Interviewer: The target is a DUF7768 domain-containing protein from the Terrabacteria group, possibly just one domain of it: MPDNKRTLVYICSPYSGDVAANVKAAREYCRLAVEKGYIPVAPHLLYPQFMDDNNPAERKLGMSFGNALMDRCSEVWVCGDRLSSGMEAEFDRASEKNMTIKFVTEEDRCKNYGRPRIL

The starting design is a 69-residue minibinder: GLSEREILREILDDIPGLTEKERDEILEKLVKNKVVKAVMKMGSMRLLKKFVKHLANLYKAGKWPDDNQ

Folding the sequences together gives this model.
Amino acid sequence: MPDNKRTLVYICSPYSGDVAANVKAAREYCRLAVEKGYIPVAPHLLYPQFMDDNNPAERKLGMSFGNALMDRCSEVWVCGDRLSSGMEAEFDRASEKNMTIKFVTEEDRCKNYGRPRIL
Amino acid sequence: GLSEREILREILDDIPGLTEKERDEILEKLVKNKVVKAVMKMGSMRLLKKFVKHLANLYKAGKWPDDNQ
Repeated sequence: MPDNKRTLVYICSPYSGDVAANVKAAREYCRLAVEKGYIPVAPHLLYPQFMDDNNPAERKLGMSFGNALMDRCSEVWVCGDRLSSGMEAEFDRASEKNMTIKFVTEEDRCKNYGRPRIL
Repeated sequence: GLSEREILREILDDIPGLTEKERDEILEKLVKNKVVKAVMKMGSMRLLKKFVKHLANLYKAGKWPDDNQ
């Protein structure tokens, strides 16, 4: 692996629903990216800490921040076993920009960390 | 049910603007692609169709991803 500079990867994974389980899974996907020599970018682990996802204007603004960060990434990792509407929009943007798109399943995550799927 | 190859071929047949030769070439690359196999195991046909279309667009642009095999 090159030692001087790591590539940025956008982590696209579920957030809404079981937020606690989804946040835990997202952290593990980010850890996989670190182990593979990437810089993970996970806006859904950051912006909800100080922006209100239940406020439509703040949700829209947070999504635009995520898009701006994705535009700085070389790759997008679509993570998990489903594609939410928010993840679908992120996939479509990445595809329109001809970005490298990779998939990391819940099985890949659970096998790497030796634990069952979180409900 | 359909085999992995048959599923991928049906998806490619629905993508407009591909020649038969292009569909054959893309299919051979898809069946070898590790990421395609992972997406098929996820069980979402909607996601698989989106990804196959994305890869077909990359193929036509001369940008097939080397590291996705």

Where do they meet?

Designer: Every structure and change in binding here is a prediction, not a measurement. The target offers a hydrophobic patch of Leu83, Phe91, Ile101 and Phe103, bordered by acidic Asp81, Glu88 and Asp92. From binder helix 3, Val35, Val39 and Met42 rest on target Phe103. From helix 4, Leu47 and Phe51 cover the patch, Arg46 and Lys50 form salt bridges, and His54 and Leu58 lie by target Asn98. Residues numbered above 69 always belong to the target.

Interviewer: The best design so far is our reference, beginning with this one. What does binder Lys50 to Ile do to affinity?

Designer: It reduces predicted affinity. Lys50 pairs with target Glu88 and Asp92 while its carbon chain lies against Leu83 and Phe91. Isoleucine cannot form those salt bridges, a likely cause, though this candidate has no reliable bound structure to inspect.

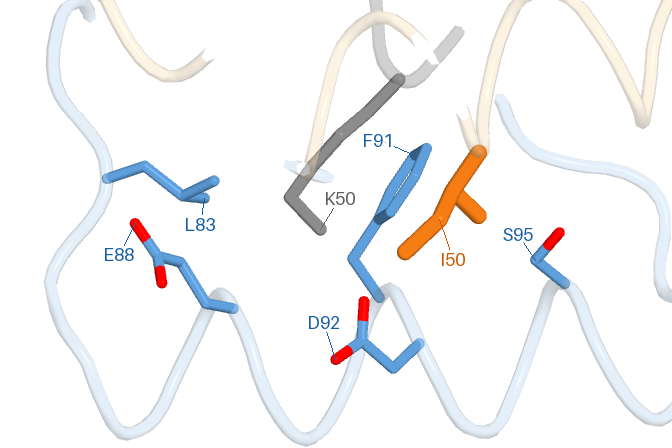
Binder Lys50 to Ile, with the old side chain gray, the new one orange, and target Leu83, Glu88, Phe91, Asp92 and Ser95 blue. Throughout, dashed lines are the polar contacts of just the one model drawn; a bond that most other predictions lack is treated as absent in the text.

Interviewer: Rank Leu58 to Arg, Lys63 to Arg and Asn68 to His, together, against the reference. Which binds more strongly?

Designer: Neither; they are predicted to be about equivalent, so the reference stays. Leu58 rests on target Asn98, whereas Arg58 hydrogen-bonds to Thr100 and the backbone of Asn98 and Met99. Position 63 still only grazes the target, and 68 loses its faint contacts. Binder Asp66 gains a hydrogen bond to Thr100, and Met42 leaves Thr105. The added hydrogen bonds may simply replace bonds to water.

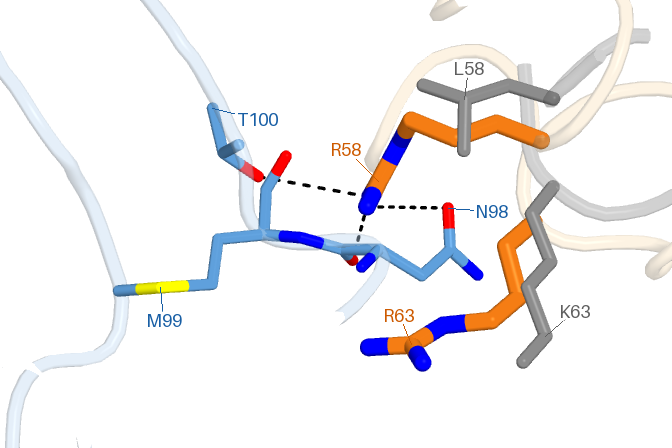
Leu58 to Arg and Lys63 to Arg, with target Asn98, Met99 and Thr100.

Interviewer: What is the net effect of Ala38 to Pro?

Designer: A large gain in predicted binding, and this becomes the reference. Ala38 has no stable contact and proline only brushes target Thr105, so direct contact explains little. Nearby, binder Lys41 gains packing and a salt bridge with target Asp81, and Met42 trades Thr105 for Val78, while Lys50 loses packing on Glu88 but keeps the salt bridge. Proline constrains the backbone and may change how helix 3 sits.

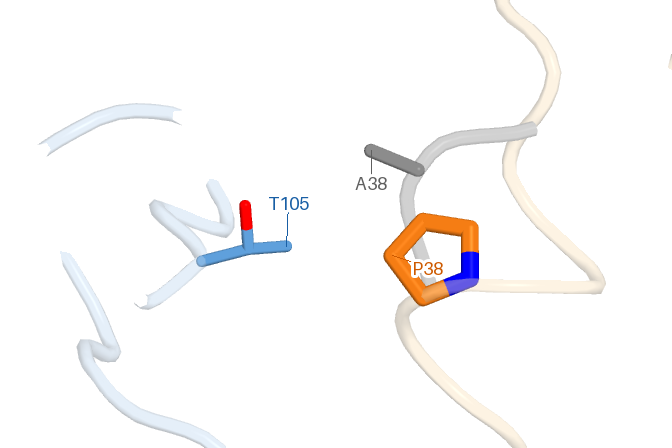
Ala38 to Pro, with target Thr105.

Interviewer: What does Phe51 to Lys do to affinity?

Designer: It sharply reduces predicted affinity. The ring lies against target Phe91, Ile101 and Phe103. Lysine keeps Phe103 and hydrogen-bonds to the Ile101 backbone, but loses the other packing, and binder Lys41 switches from Asp81 to Glu107. One hydrogen bond probably cannot pay for placing a charge on this hydrophobic surface.

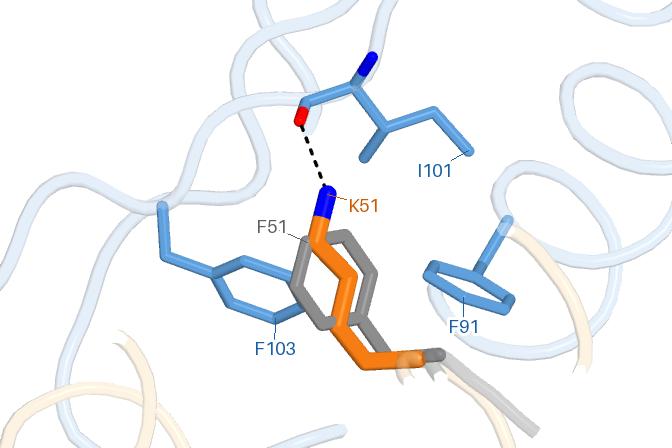
Phe51 to Lys, with target Phe91, Ile101 and Phe103.

Interviewer: Which binds more strongly, Gly43 to Phe or the reference?

Designer: The reference, by prediction. Gly43, in a binder loop, makes no lasting contact, while phenylalanine reaches target Asp81, Arg82 and Phe103. Binder Val35 also picks up Phe103, but Lys41 loses Asp81 and Met42 swaps Val78 for Thr105. In this candidate, the new contacts apparently do not repay those displaced.

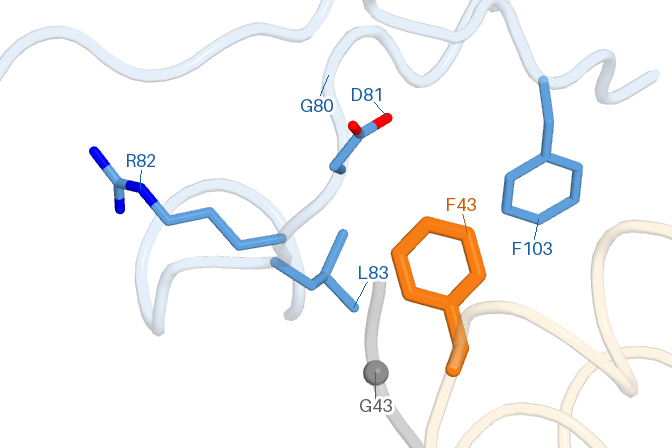
Gly43 to Phe, with target Asp81, Arg82, Leu83 and Phe103.

Interviewer: What is the net effect of Leu47 to Phe?

Designer: Essentially none is predicted, so leucine stays. Both side chains contact target Leu83, Phe91 and Phe103, though binder His54 loses its packing against Asn98. The patch seems to accept a larger hydrophobic residue without rewarding it.

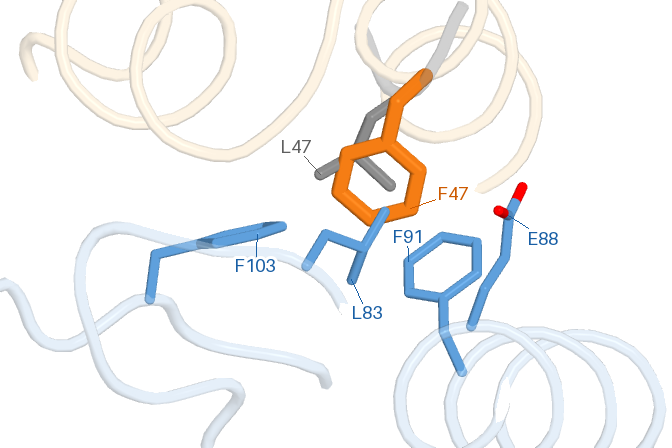
Leu47 to Phe, with target Leu83, Glu88, Phe91 and Phe103.

Interviewer: What do Asp14 to Glu, Leu30 to Ala and Tyr59 to Phe do to affinity?

Designer: They leave predicted affinity about where it is and are not kept. These positions, in binder helices 1, 2 and 4, make no sustained target contact before or after, which probably explains it.

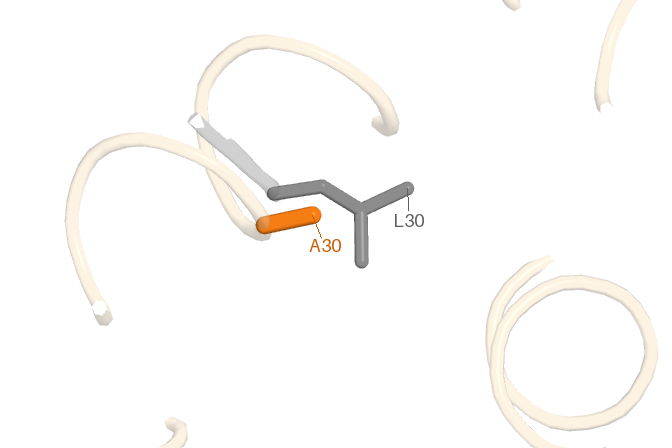
Leu30 to Ala, with no target residue close enough to be drawn.

Interviewer: Rank the candidate with Lys50 to Met, Leu58 to Tyr and Ala61 to Gln against the reference.

Designer: The reference is expected to bind far more strongly. Its Lys50 bridges target Glu88 and Asp92, while Leu58 and, faintly, Ala61 touch Asn98. The candidate cannot be placed with confidence, so its contacts are unknown. Methionine is long but uncharged, making the lost charge a suspect, although the other replacements may contribute.

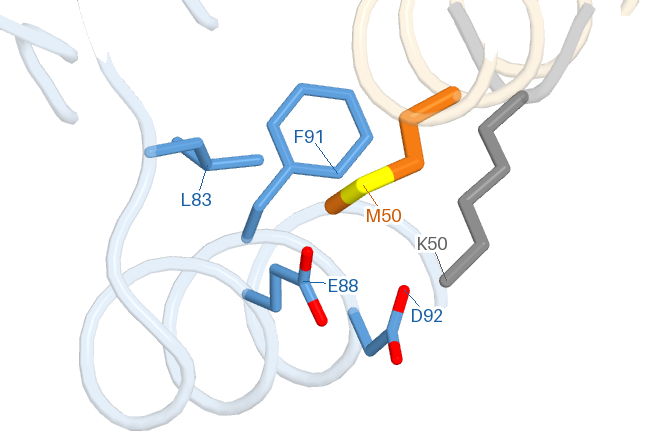
Lys50 to Met, with target Leu83, Glu88, Phe91 and Asp92.

Interviewer: What is the net effect of Met42 to Leu?

Designer: A net loss in modelled binding. In the reference, Met42 lies along target Val78 through Leu83, touches Phe103, and makes a backbone-to-backbone hydrogen bond with Leu83. Leucine loses that bond and the contacts with Val78, Cys79 and Gly80, and binder Leu47 comes off Phe103. A shorter, branched side chain seems less able to follow this stretch.

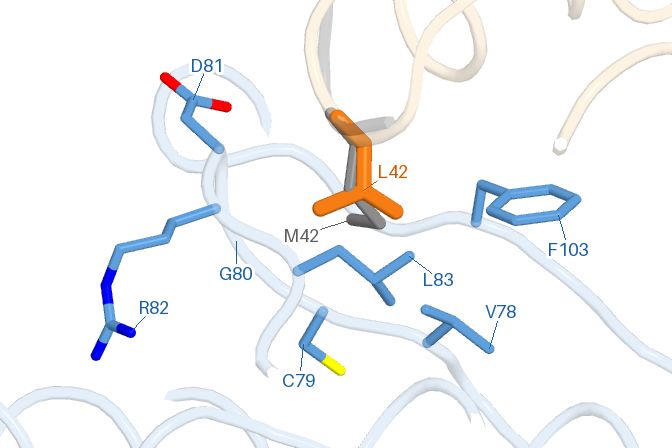
Met42 to Leu, with target Val78 through Leu83 and Phe103.

Interviewer: What happens to affinity with Lys41 to Arg, Met42 to Tyr and Leu47 to Ile?

Designer: It is predicted to fall steeply. Position 41 leaves target Asp81 for Thr105 and a salt bridge with Glu107. Tyr42 hydrogen-bonds to the Gly80 backbone but keeps only Asp81 and Phe103 of methionine's packing partners. Ile47 holds Leu83 and loses both aromatic rings. Thinner packing is a plausible cause, but no single replacement can be blamed.

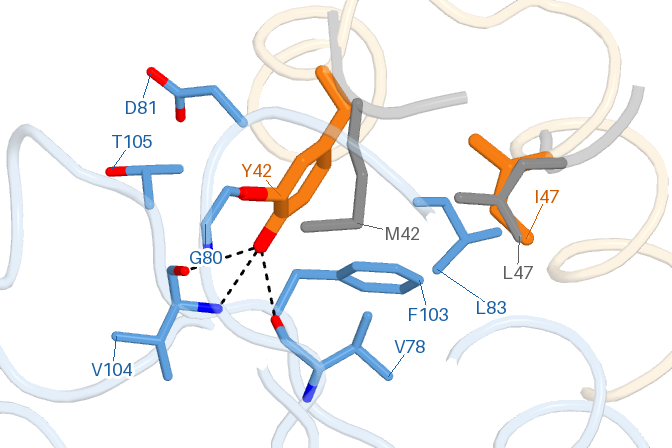
Met42 to Tyr and Leu47 to Ile, with target Gly80, Asp81, Leu83 and Phe103.

Interviewer: How does the combination of Arg46 to Asn, Leu47 to Ala and Asn57 to Gly rank against the reference?

Designer: The reference is far stronger in the predictions. Asn46 only skims target Glu88, where arginine makes a salt bridge. Ala47 hardly reaches Leu83 and misses Phe91 and Phe103, and Gly57 gives up a faint contact with Asn98. Binder Lys41 also moves from Asp81 to Glu107. Shortening these side chains probably costs both charge pairing and hydrophobic cover, and glycine may loosen helix 4.

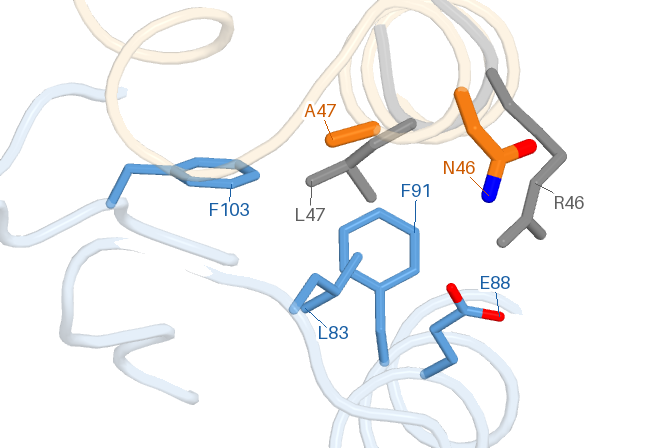
Leu47 to Ala and Arg46 to Asn, with target Leu83, Glu88, Phe91 and Phe103.

Interviewer: What is the net effect of Pro38 to Arg, Lys50 to Gln and Leu58 to Ala?

Designer: A large computed loss in binding. The candidate gives up the helpful proline, the charge that pairs with target Glu88 and Asp92, and the leucine against Asn98. No trustworthy binding arrangement emerges, and the effects cannot be separated.

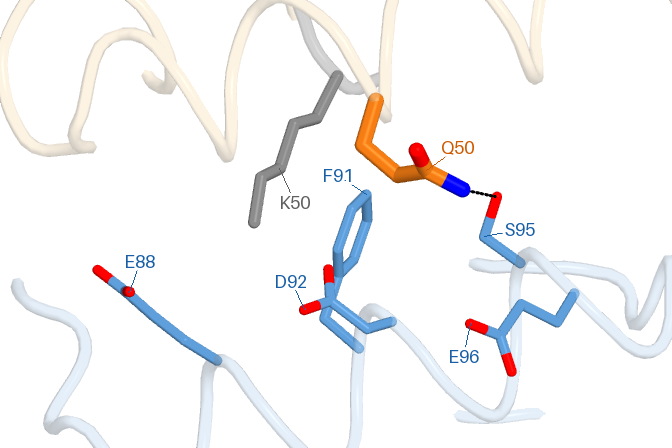
Lys50 to Gln, with target Glu88, Phe91, Asp92 and Ser95.

Interviewer: What does Leu47 to Lys do to affinity?

Designer: It greatly reduces expected affinity. Leucine sits among target Leu83, Phe91 and Phe103; with lysine, the binder's placement is uncertain. Since phenylalanine is tolerated here, the trouble is more likely a buried charge than size.

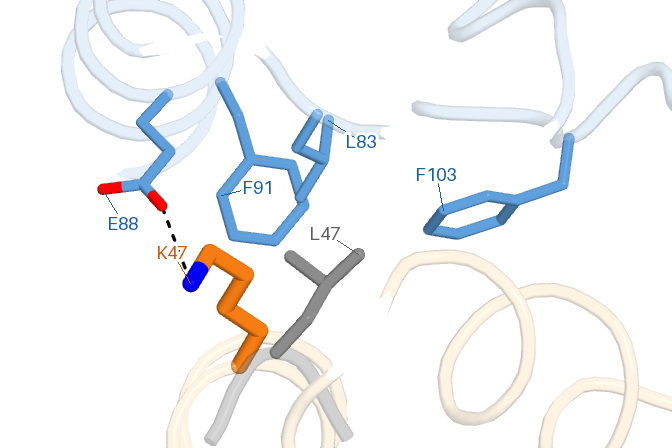
Leu47 to Lys, with target Leu83, Glu88, Phe91 and Phe103.

Interviewer: Which binds more strongly, the reference or a candidate with Lys41 to Gln, Arg46 to Glu and Phe51 to Met?

Designer: The reference, by a wide predicted margin. Positions 41 and 46 lose their salt bridges to target Asp81 and Glu88, and Met51 keeps Phe103 but not Phe91 or Ile101. The binder shifts, and its Met42 loses Val78 through Gly80. Reduced packing and repulsion between Glu46 and Glu88 could both contribute.

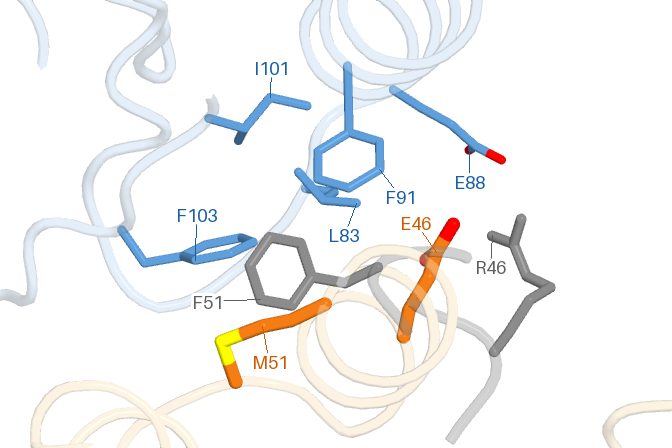
Phe51 to Met and Arg46 to Glu, with target Glu88, Phe91, Ile101 and Phe103.

Interviewer: What is the net effect of Met42 to Lys?

Designer: A heavy loss in predicted binding. Lysine retains target Phe103 but none of methionine's contacts from Val78 through Leu83, and binder Lys41 loses Asp81. Both side chains are long and flexible, so the charge is the likely problem, even with an acidic residue nearby.

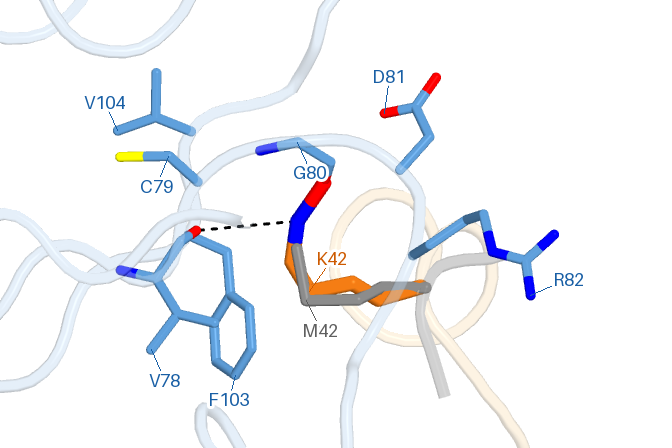
Met42 to Lys, with target Val78 through Arg82 and Phe103.

Interviewer: What do Val39 to Ile, Arg46 to Asp and Leu47 to His do to affinity?

Designer: They lower modelled affinity a great deal. Ile39 touches target Phe103 as valine does. His47 keeps Leu83 but exchanges Phe91 and Phe103 for packing and a hydrogen bond with Glu88. Neither Asp46 nor Lys50 forms a salt bridge with Glu88, and Lys41 loses Asp81. An acid near the acidic border and a polar ring on the hydrophobic patch may both be mismatches.

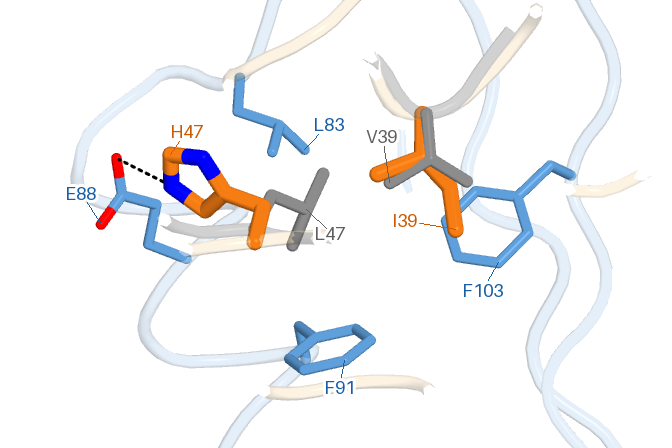
Leu47 to His and Val39 to Ile, with target Leu83, Glu88, Phe91 and Phe103.

Interviewer: Rank Val35 to Asp, Pro38 to Phe and Gly43 to Phe, together, against the reference.

Designer: The candidate is predicted to bind more strongly and becomes the reference. Of the old residues, only Pro38 even grazes the target. Now Asp35 lies against target Lys102 and Phe103 and hydrogen-bonds to the Phe103 backbone, Phe38 covers Phe103 and Thr105, and Phe43 meets Asp81, Arg82, Leu83 and Phe103. Binder Lys41 loses Asp81 and Met42 loses Val78, as with Gly43 to Phe alone. That replacement is unfavorable by itself, so the wider cover of the target strand may tip the balance, though the individual contributions are unresolved.

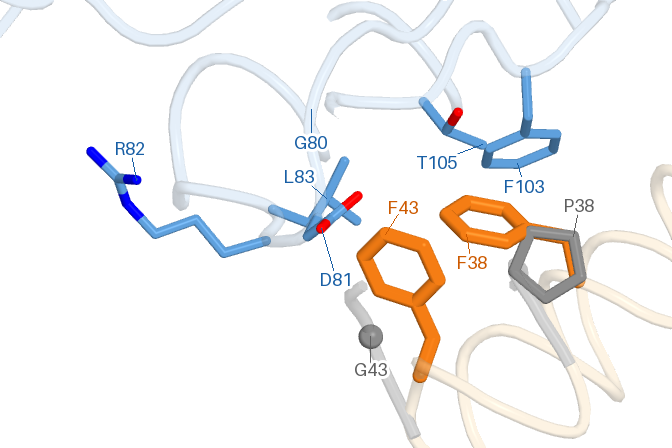
Gly43 to Phe and Pro38 to Phe, with target Asp81, Arg82, Leu83, Phe103 and Thr105.

Interviewer: Which design is best overall?

Designer: That last candidate, with a confidently modelled interface and far stronger predicted binding than the start. It carries Val35 to Asp, Ala38 to Phe by way of proline, and Gly43 to Phe: GLSEREILREILDDIPGLTEKERDEILEKLVKNKDVKFVMKMFSMRLLKKFVKHLANLYKAGKWPDDNQ

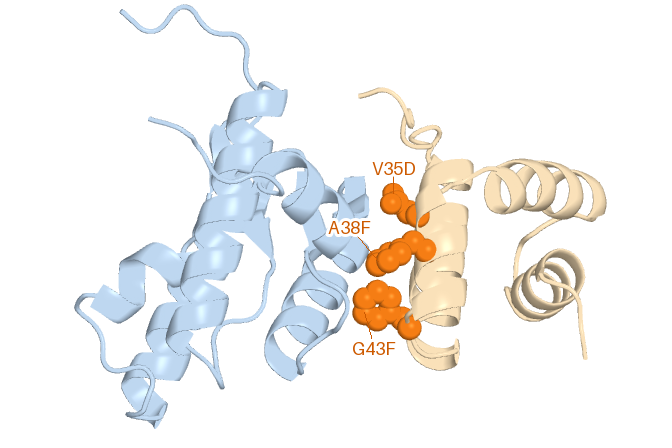
The final complex, with the target pale blue, the binder pale orange, and side chains that differ from the start as orange spheres.

Interviewer: What does this target want from a binder?

Designer: The predictions favor hydrophobic cover over target Leu83, Phe91, Ile101 and Phe103, with leucine or phenylalanine at binder position 47 and phenylalanine at 51. Beside that, they favor positive Arg46 and Lys50 facing the acidic edge at Glu88 and Asp92, although Arg46 is only ever replaced alongside other residues. Binder His54 hydrogen-bonds to target Ser95 and the Met99 backbone, but is never varied.

Around target Phe103, they favor Asp35, Phe38 and Phe43 as a set, alongside Val39. Methionine is preferred to leucine or lysine at 42 when proline occupies 38, though in the final design it contacts only Asp81. The Lys41 salt bridge appears dispensable when other contacts compensate.

They argue against lysine at 42, 47 or 51, against removing the charge at 50 and, less certainly, against acids at 46 or small or polar residues at 47. Extra hydrogen bonds around position 58 and the replacements away from the interface bring no predicted gain.